# Side-chain replacements in a nanobody against a response regulator

## The starting design

The starting design is a 113-residue nanobody that sits against helices and neighbouring loops of its target, a response regulator transcription factor from Alphaproteobacteria. All structures and binding effects described here are computed; none is measured.

Target: MKQTATRNGNRILIVDDDDDFRQILSQQMQLHEGFVATQVATAADALRESRNNSYDFIILDVGLPDMDGREACRVMRRNGVTTPIIMLTGADTEVDTILGLDSGANDYVTKPFRIEVLLARIRALDH

Starting nanobody: QVQLQESGGGLVQPGGSLRLSCAASGTSIEDYILGWYRQAPGKERELVASILSNGTTNYAESVEGRFTISRDNVKNTLYLQMNSLKPEDTAMYYCRDFDTKSWGQGTQVTVSS

The two are predicted to dock like this:
Amino acid sequence: MKQTATRNGNRILIVDDDDDFRQILSQQMQLHEGFVATQVATAADALRESRNNSYDFIILDVGLPDMDGREACRVMRRNGVTTPIIMLTGADTEVDTILGLDSGANDYVTKPFRIEVLLARIRALDH
Amino acid sequence: QVQLQESGGGLVQPGGSLRLSCAASGTSIEDYILGWYRQAPGKERELVASILSNGTTNYAESVEGRFTISRDNVKNTLYLQMNSLKPEDTAMYYCRDFDTKSWGQGTQVTVSS
Repeated sequence: MKQTATRNGNRILIVDDDDDFRQILSQQMQLHEGFVATQVATAADALRESRNNSYDFIILDVGLPDMDGREACRVMRRNGVTTPIIMLTGADTEVDTILGLDSGANDYVTKPFRIEVLLARIRALDH
Repeated sequence: QVQLQESGGGLVQPGGSLRLSCAASGTSIEDYILGWYRQAPGKERELVASILSNGTTNYAESVEGRFTISRDNVKNTLYLQMNSLKPEDTAMYYCRDFDTKSWGQGTQVTVSS
């Protein structure tokens, strides 16, 4: 059974295939926003986590090894996941922005990004 | 696309100092998440230091207090100041942009008597 140490519904799922990057993000989410992070490296694991557990936020990278993160987002939405999702995208064009929004995500942050922007986007969606 | 080029490595005696540079081109590295990795012979690459856009730095326990990561946004360059070098710091050192997952080609640091 997973630890239930979360307070006030502050669980976040971080999906990115870079182990060090996920740990860096996890530390920032805990430090600045009080989240307890679950980290997964693949779209398959993200879909399993979103199906089996409740999360208050999801950070979802587009460039996952097994599936485009935008497609994973669409699958989550079809499966009834209503959790706020912020996509991390690798290109900042109108086409990539439109594709990100069509995925059912609540917002997107283009890479490379300032950590302050990501934190602000999370706070904006918390309401 | 960012291109990263490390320099500043070399042969140094134990207790010595080196400053590594990572020149970036193709895009500004201002406020990006950046890091230095190292790979000793026969070992996996390991994260040595990272710096975030908000100025937060993190260090591997083995180098804390001896290494300092910094960046110069005017020169578009990431630095690793390495003091009190030990033989176990001998490795190929790489810089990395975590946002685009780009790597440099590496610069060799050898700490030997």

Numbering runs sequentially along each chain, without an antibody scheme. The nanobody's CDR1 lies against target Phe21, Pro112 and Arg114. CDR2 reaches target Ile24, Gln28 and the stretch from Arg114 to Glu116. CDR3 covers target Phe21 and Ile24 and forms salt bridges with Asp16, Asp17 and Asp18, while framework Tyr37 and Leu47 meet target Asp20.

Every replacement is in the nanobody. Each variant is built on and compared with the working design, meaning the best one so far.

## Asn54→Lys

Does Asn54→Lys do anything to predicted binding? Yes, it weakens it greatly. In CDR2, Asn54 hydrogen-bonds to target Gln28 and rests against Ile115 and Glu116. The variant cannot be placed reliably, suggesting that a long, charged lysine is a poor substitute for the compact amide, even near a glutamate.

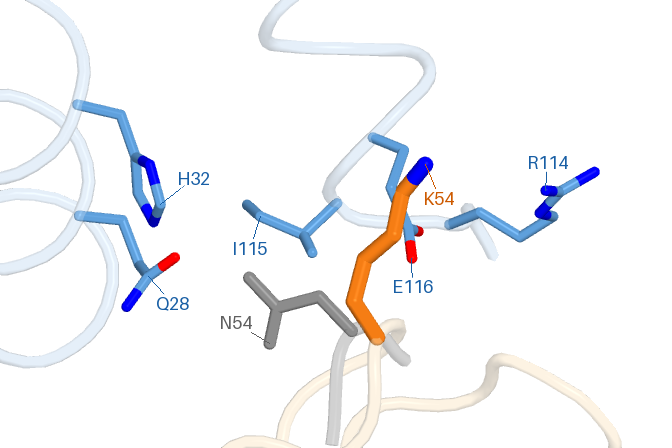
Asn54→Lys laid onto the earlier pose near target Gln28, Ile115 and Glu116, with the old side chain gray, the new one orange and target residues blue. Here and below, any dashes link polar atoms that lie close in one sampled model; the text counts only contacts that most of the models share.

## Leu52→Thr and Ser53→Tyr

If Leu52→Thr and Ser53→Tyr were the only differences from the working design, would predicted binding stay the same? No, it would decrease. CDR2's Leu52 lies against target Ile24, Gln28 and Ile115, whereas threonine only grazes the first two. Tyr53 bonds to the target backbone at Ile115 and Glu116, but loses serine's bond to the Glu116 side chain. Nanobody Thr56 gains contact with target Gln28, while Asn54 lets go of Gln28 and Ile115. Either replacement could be loosening the loop.

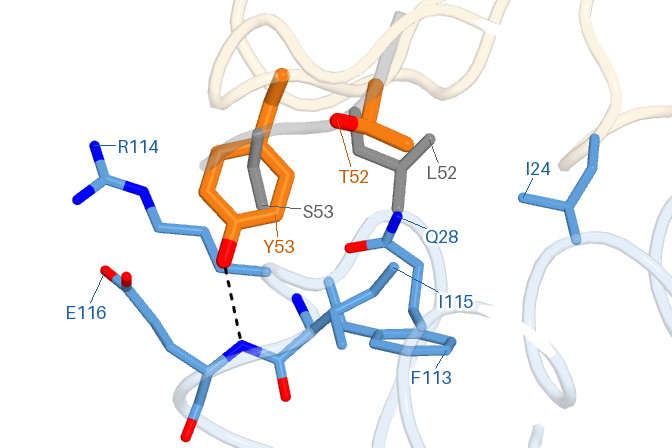
Leu52→Thr and Ser53→Tyr near target Ile24, Gln28, Arg114, Ile115 and Glu116.

## Asp31→Val and Lys101→Arg

How do Asp31→Val and Lys101→Arg change predicted affinity? They probably raise it. In CDR1, Val31 gives up aspartate's salt bridge to target Arg114 but touches both Arg114 and Pro112, and nanobody Glu30 also meets Arg114. In CDR3, Arg101 keeps lysine's salt bridges to target Asp16 and Asp17 and adds Asp61, though it nears the like-charged Lys111. Arginine's broad charged tip may suit this acidic cluster, but the credit cannot be divided. Both replacements enter the working design.

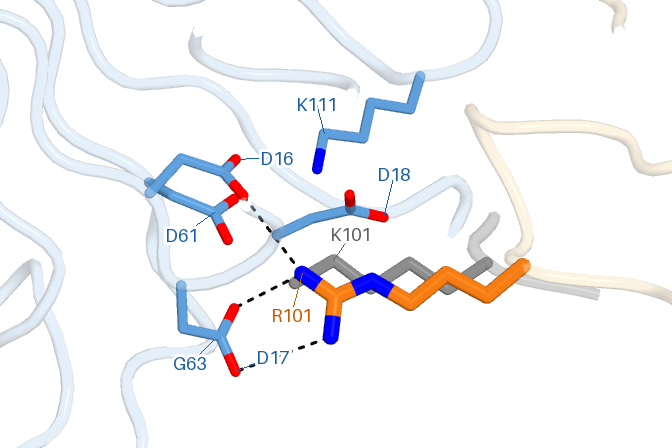
Lys101→Arg among target Asp16, Asp17, Asp61 and Lys111.

## Ser50→Gly and Phe98→Ile

Should Ser50→Gly with Phe98→Ile be considered a gain-of-binding variant? No, it is predicted to lose binding heavily. CDR2's Ser50 only brushes target Ile24, while CDR3's Phe98 covers Asp20, Phe21 and Ile24. No dependable binding position emerges for the variant. Losing the broad ring is a plausible cause, although this pair cannot establish that.

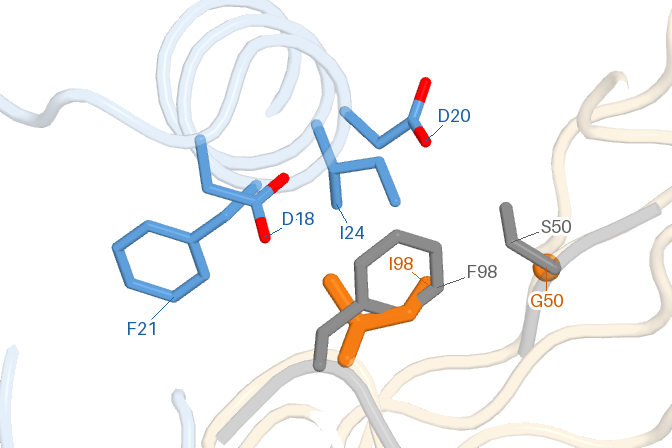
Ser50→Gly and Phe98→Ile near target Asp20, Phe21 and Ile24.

## Val31→Asn and Asn54→Gly

Does predicted binding survive Val31→Asn and Asn54→Gly intact? No, it weakens sharply, and the nanobody's placement becomes uncertain. Asn31 puts a polar group where valine meets target Pro112 and Arg114, and Gly54 has no side chain to bond with target Gln28. Either could contribute.

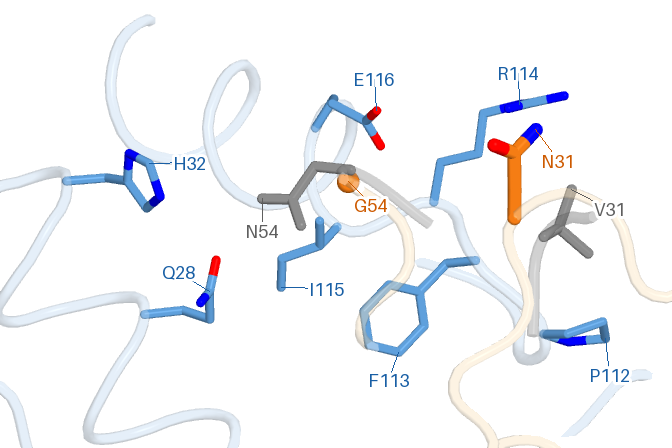
Val31→Asn and Asn54→Gly laid onto the earlier pose near target Gln28, Pro112 and Arg114.

## Ser50→Gly and Ser53→Leu

How would you characterise the effect of Ser50→Gly and Ser53→Leu? It is unfavourable: predicted binding suffers. The nanobody sits differently, with position 50 now skimming target Leu31 and His32 instead of Ile24. Leu53 touches target Arg114 and Glu116 and bonds to Glu116 through its own backbone, but the bond to the Ile115 backbone is gone. Serine's hydroxyl may help hold the original arrangement, though the glycine could also drive the shift.

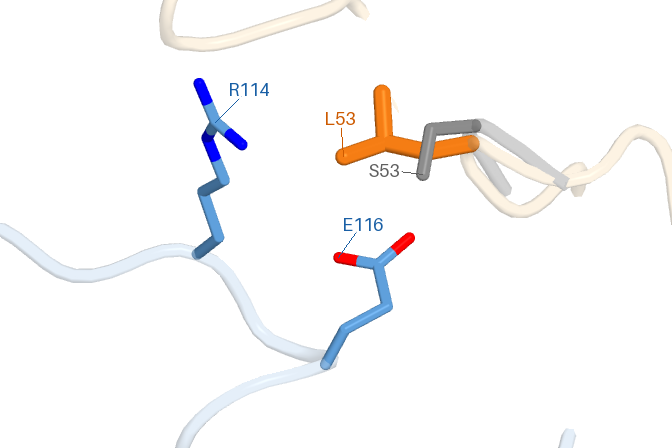
Ser53→Leu beside target Arg114 and Glu116, with the old binder laid onto the new pose.

## Ile33→Asp and Asn54→Gly

Do Ile33→Asp and Asn54→Gly do anything to predicted binding? Yes, they weaken it severely, leaving no trustworthy model of the complex. CDR1's Ile33 sits against target Phe21 and Ile24, a nonpolar surface where a charge is likely costly. Gly54 again removes the amide that bonds to target Gln28, so the aspartate's share is unknown.

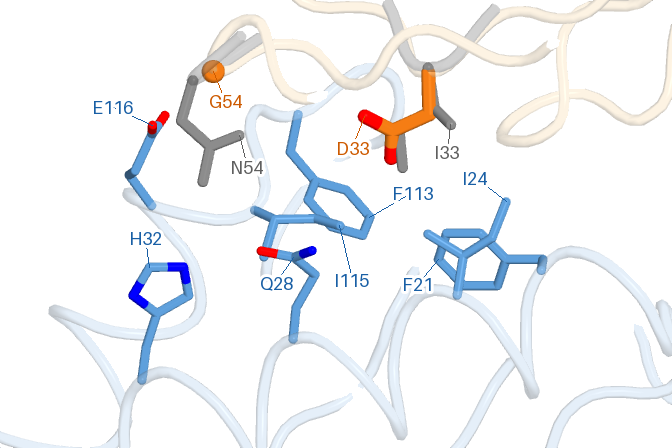
Ile33→Asp and Asn54→Gly near target Phe21, Ile24 and Gln28.

## Tyr32→Arg and Leu52→Val

With only Tyr32→Arg and Leu52→Val changed, would predicted binding stay the same? Yes, roughly. In CDR1, arginine touches target Pro112 as tyrosine does. The shorter Val52 keeps target Ile115 but loses Ile24 and Gln28. New hydrogen bonds, from nanobody Asn54 to target His32 and from nanobody Thr56 to target Gln28, may compensate. The working design stays as it is.

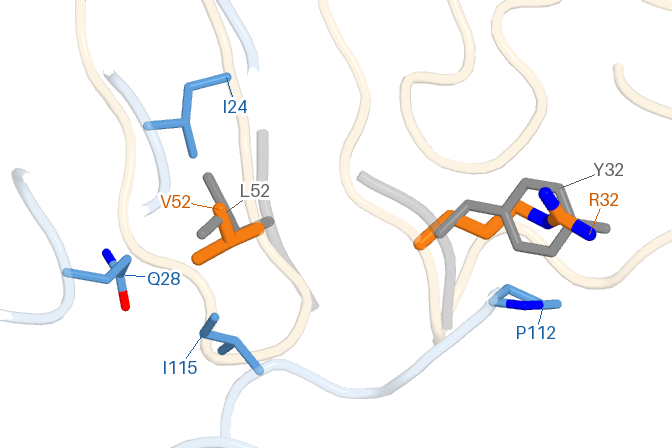
Tyr32→Arg and Leu52→Val near target Ile24, Gln28, Pro112 and Ile115.

## Asn54→Ser

How does Asn54→Ser change predicted affinity? It probably lowers it a great deal, and the variant finds no convincing position. Serine can hydrogen-bond, but may be too short to reach target Gln28 while filling the space by Ile115 and Glu116. Together with the lysine result, this suggests that asparagine's particular size and shape matter.

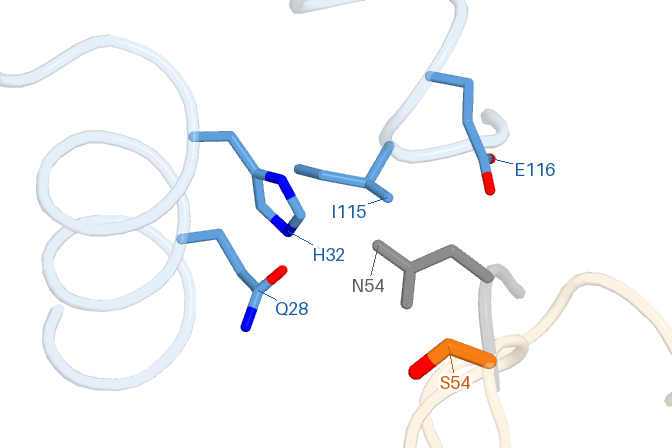
Asn54→Ser near target Gln28, His32, Ile115 and Glu116.

## Leu52→Tyr and Asn58→Lys

Is Leu52→Tyr with Asn58→Lys a gain-of-binding variant? No, the predicted loss is large, and its position on the target is unresolved. Tyrosine may crowd the space leucine fills among target Ile24, Gln28 and Ile115. CDR2's Asn58 only just reaches target Gln27, but a harmful effect of lysine there cannot be excluded.

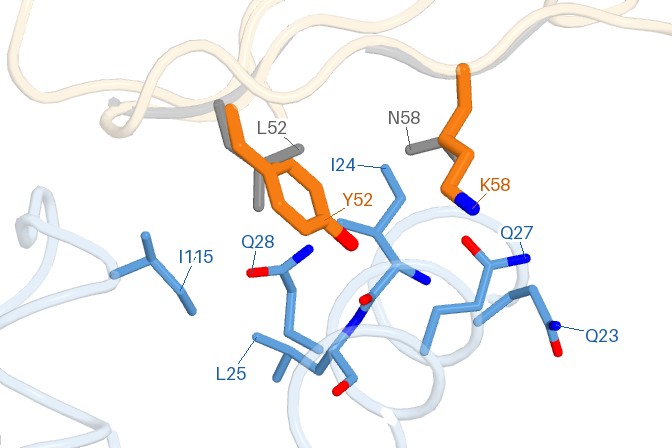
Leu52→Tyr and Asn58→Lys laid onto the earlier pose near target Ile24, Gln27, Gln28 and Ile115.

## Leu52→Glu

Does predicted binding come through Leu52→Glu intact? No, it falls steeply, and no reliable complex is modelled. Leucine lies between target Ile24 and Ile115, where glutamate would probably have to shed water without finding a compensating charge.

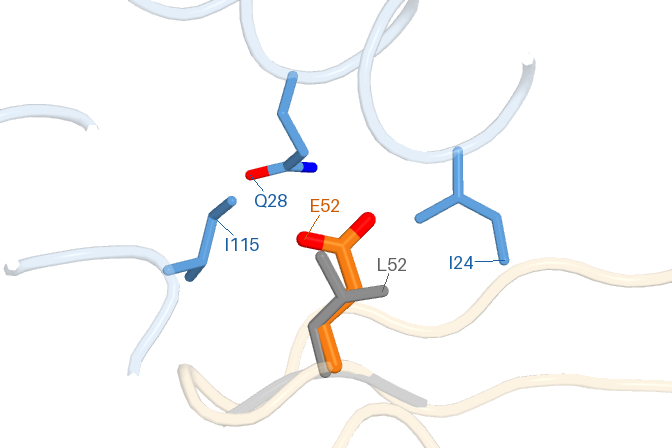
Leu52→Glu laid onto the earlier pose among target Ile24, Gln28 and Ile115.

## Asp99→Phe

What is the effect of Asp99→Phe on binding? It is favourable: predicted binding improves. CDR3's Asp99 touches only target Pro112, whereas phenylalanine spreads across Phe21, Lys111, Pro112 and Phe113. The ring likely buries nonpolar surface that a small, charged side chain serves poorly. Nanobody Arg101 also no longer sits close to target Lys111. Phe99 joins the working design.

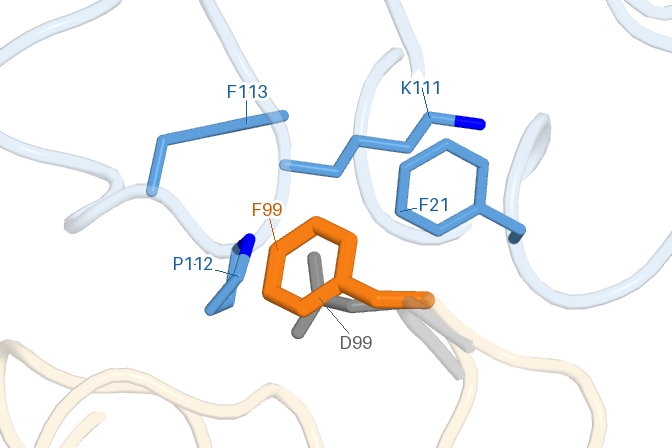
Asp99→Phe among target Phe21, Lys111, Pro112 and Phe113.

## Ser53→Asn and Arg101→Ile

Do Ser53→Asn and Arg101→Ile do anything to predicted binding? Yes, they weaken it drastically, and the nanobody cannot be positioned with confidence. Isoleucine cannot form arginine's salt bridges to target Asp16, Asp17 and Asp61. The larger Asn53 may also disturb serine's bonds to target Glu116 and the Ile115 backbone. The two effects cannot be separated.

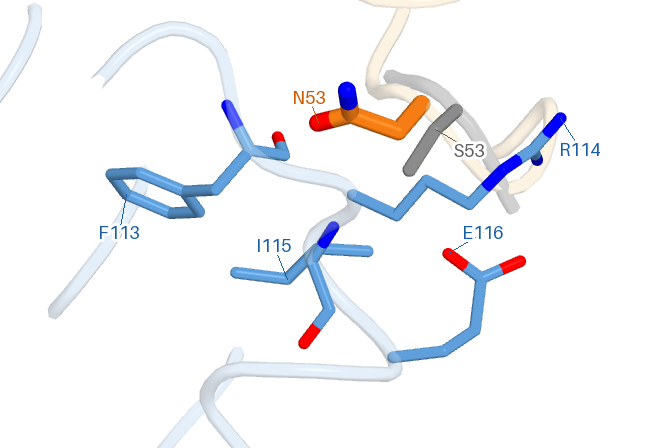
Ser53→Asn laid onto the earlier pose near target Arg114, Ile115 and Glu116.

## Tyr32→Phe

If Tyr32→Phe were the only difference, would predicted binding stay the same? Yes, essentially. Both rings rest on target Pro112, so the hydroxyl appears to add little. The working design keeps tyrosine.

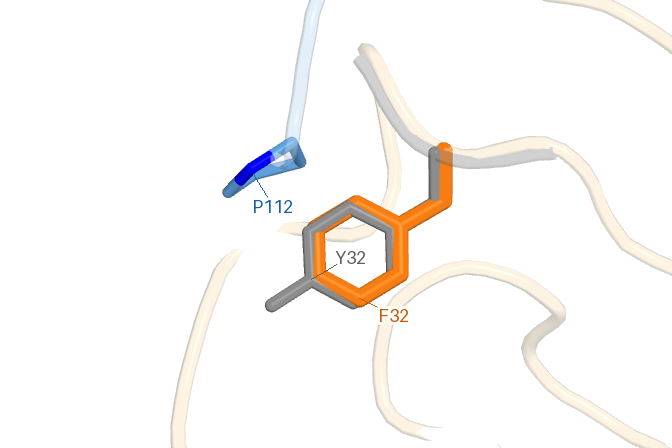
Tyr32→Phe beside target Pro112.

## Leu52→Val and Thr56→Gly

How do Leu52→Val and Thr56→Gly change predicted affinity? They probably raise it. Val52 holds target Gln28 and Ile115 but releases Ile24, which nanobody Ser50 now meets more fully. Gly56, like threonine, only grazes target Gln28. Nanobody Asn54 and Asn58 gain hydrogen bonds to target His32 and Gln27, respectively. The smaller side chains may let CDR2 settle more closely, though neither replacement is tested alone. Both are carried forward.

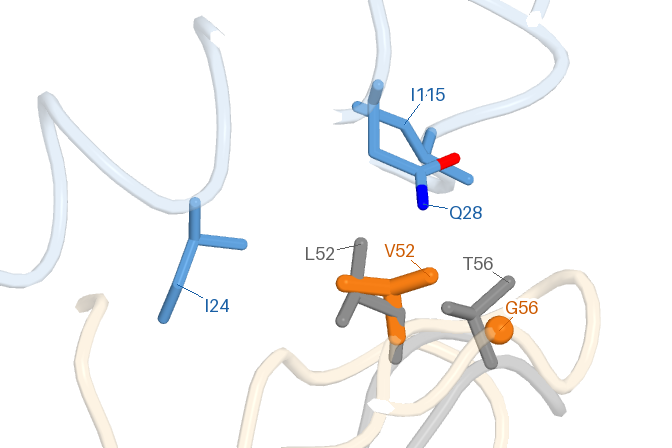
Leu52→Val and Thr56→Gly near target Ile24, Gln28 and Ile115.

## Phe98→Ile

Should Phe98→Ile alone be considered a gain-of-binding variant? No, it is predicted to lose much of its binding. Isoleucine keeps target Phe21 but loses the ring's contacts with Asp20 and Ile24. Being nonpolar is apparently not enough here, and this replacement could by itself account for the earlier loss alongside Ser50→Gly.

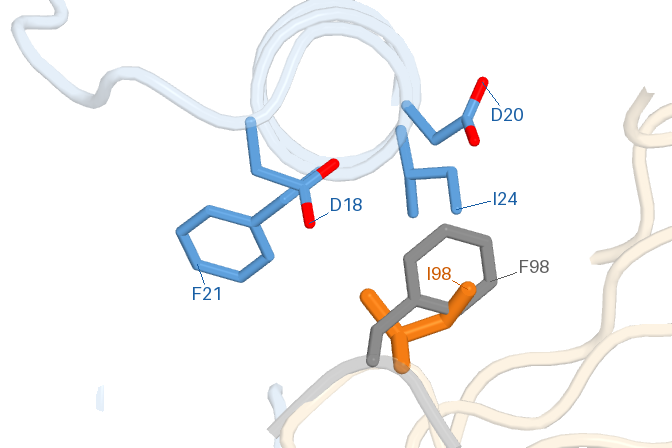
Phe98→Ile near target Asp20, Phe21 and Ile24.

## Tyr32→His and Val52→Leu

Does predicted binding survive Tyr32→His and Val52→Leu intact? Yes, it is about the same. The nanobody's new histidine keeps the contact with target Pro112, and Leu52 regains target Ile24 while holding Gln28 and Ile115. This hints that the earlier gain owes more to Gly56 than to valine. The working design is unchanged.

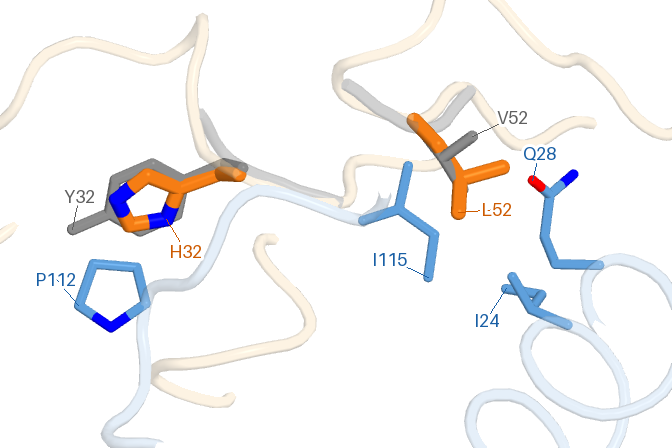
Tyr32→His and Val52→Leu near target Ile24, Gln28, Pro112 and Ile115.

## The best design

The best design overall carries Asp31→Val, Leu52→Val, Thr56→Gly, Asp99→Phe and Lys101→Arg. It is predicted to bind far better than the starting nanobody, with a confidently modelled interface in which Glu30 forms a salt bridge with target Arg114, and Arg101 pairs with target Asp17 and Asp18.

Final nanobody: QVQLQESGGGLVQPGGSLRLSCAASGTSIEVYILGWYRQAPGKERELVASIVSNGGTNYAESVEGRFTISRDNVKNTLYLQMNSLKPEDTAMYYCRDFFTRSWGQGTQVTVSS

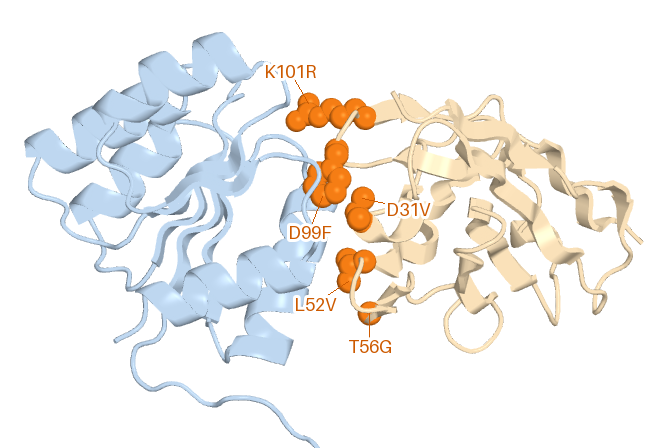
The whole final complex, with the target pale blue, the binder pale orange and the side chains that differ from the start as orange spheres.

## What this target wants from a binder

The predictions favor broad nonpolar coverage around target Phe21, with phenylalanine at nanobody position 98 reaching Ile24 and another at 99 reaching Lys111 through Phe113. Nanobody Ile33 adds to this patch. The target's acidic cluster appears to suit positive side chains, here Arg96 and Arg101.

In CDR2, they favor asparagine at 54, bonding to target Gln28 and His32, and leucine or valine at 52, against target Ile115. Serine at 53 and glycine at 56 also fit, though the evidence for them comes only from paired replacements, as it does for CDR1's Val31. Nanobody position 32 seems tolerant, since every side chain tried there keeps contact with target Pro112.

The clearest things to avoid are lysine or serine at nanobody position 54, glutamate at 52 and isoleucine at 98. Paired replacements also caution, less firmly, against glycine at 50 or 54, threonine or tyrosine at 52, larger side chains at 53, aspartate at 33 and removing the charge at 101.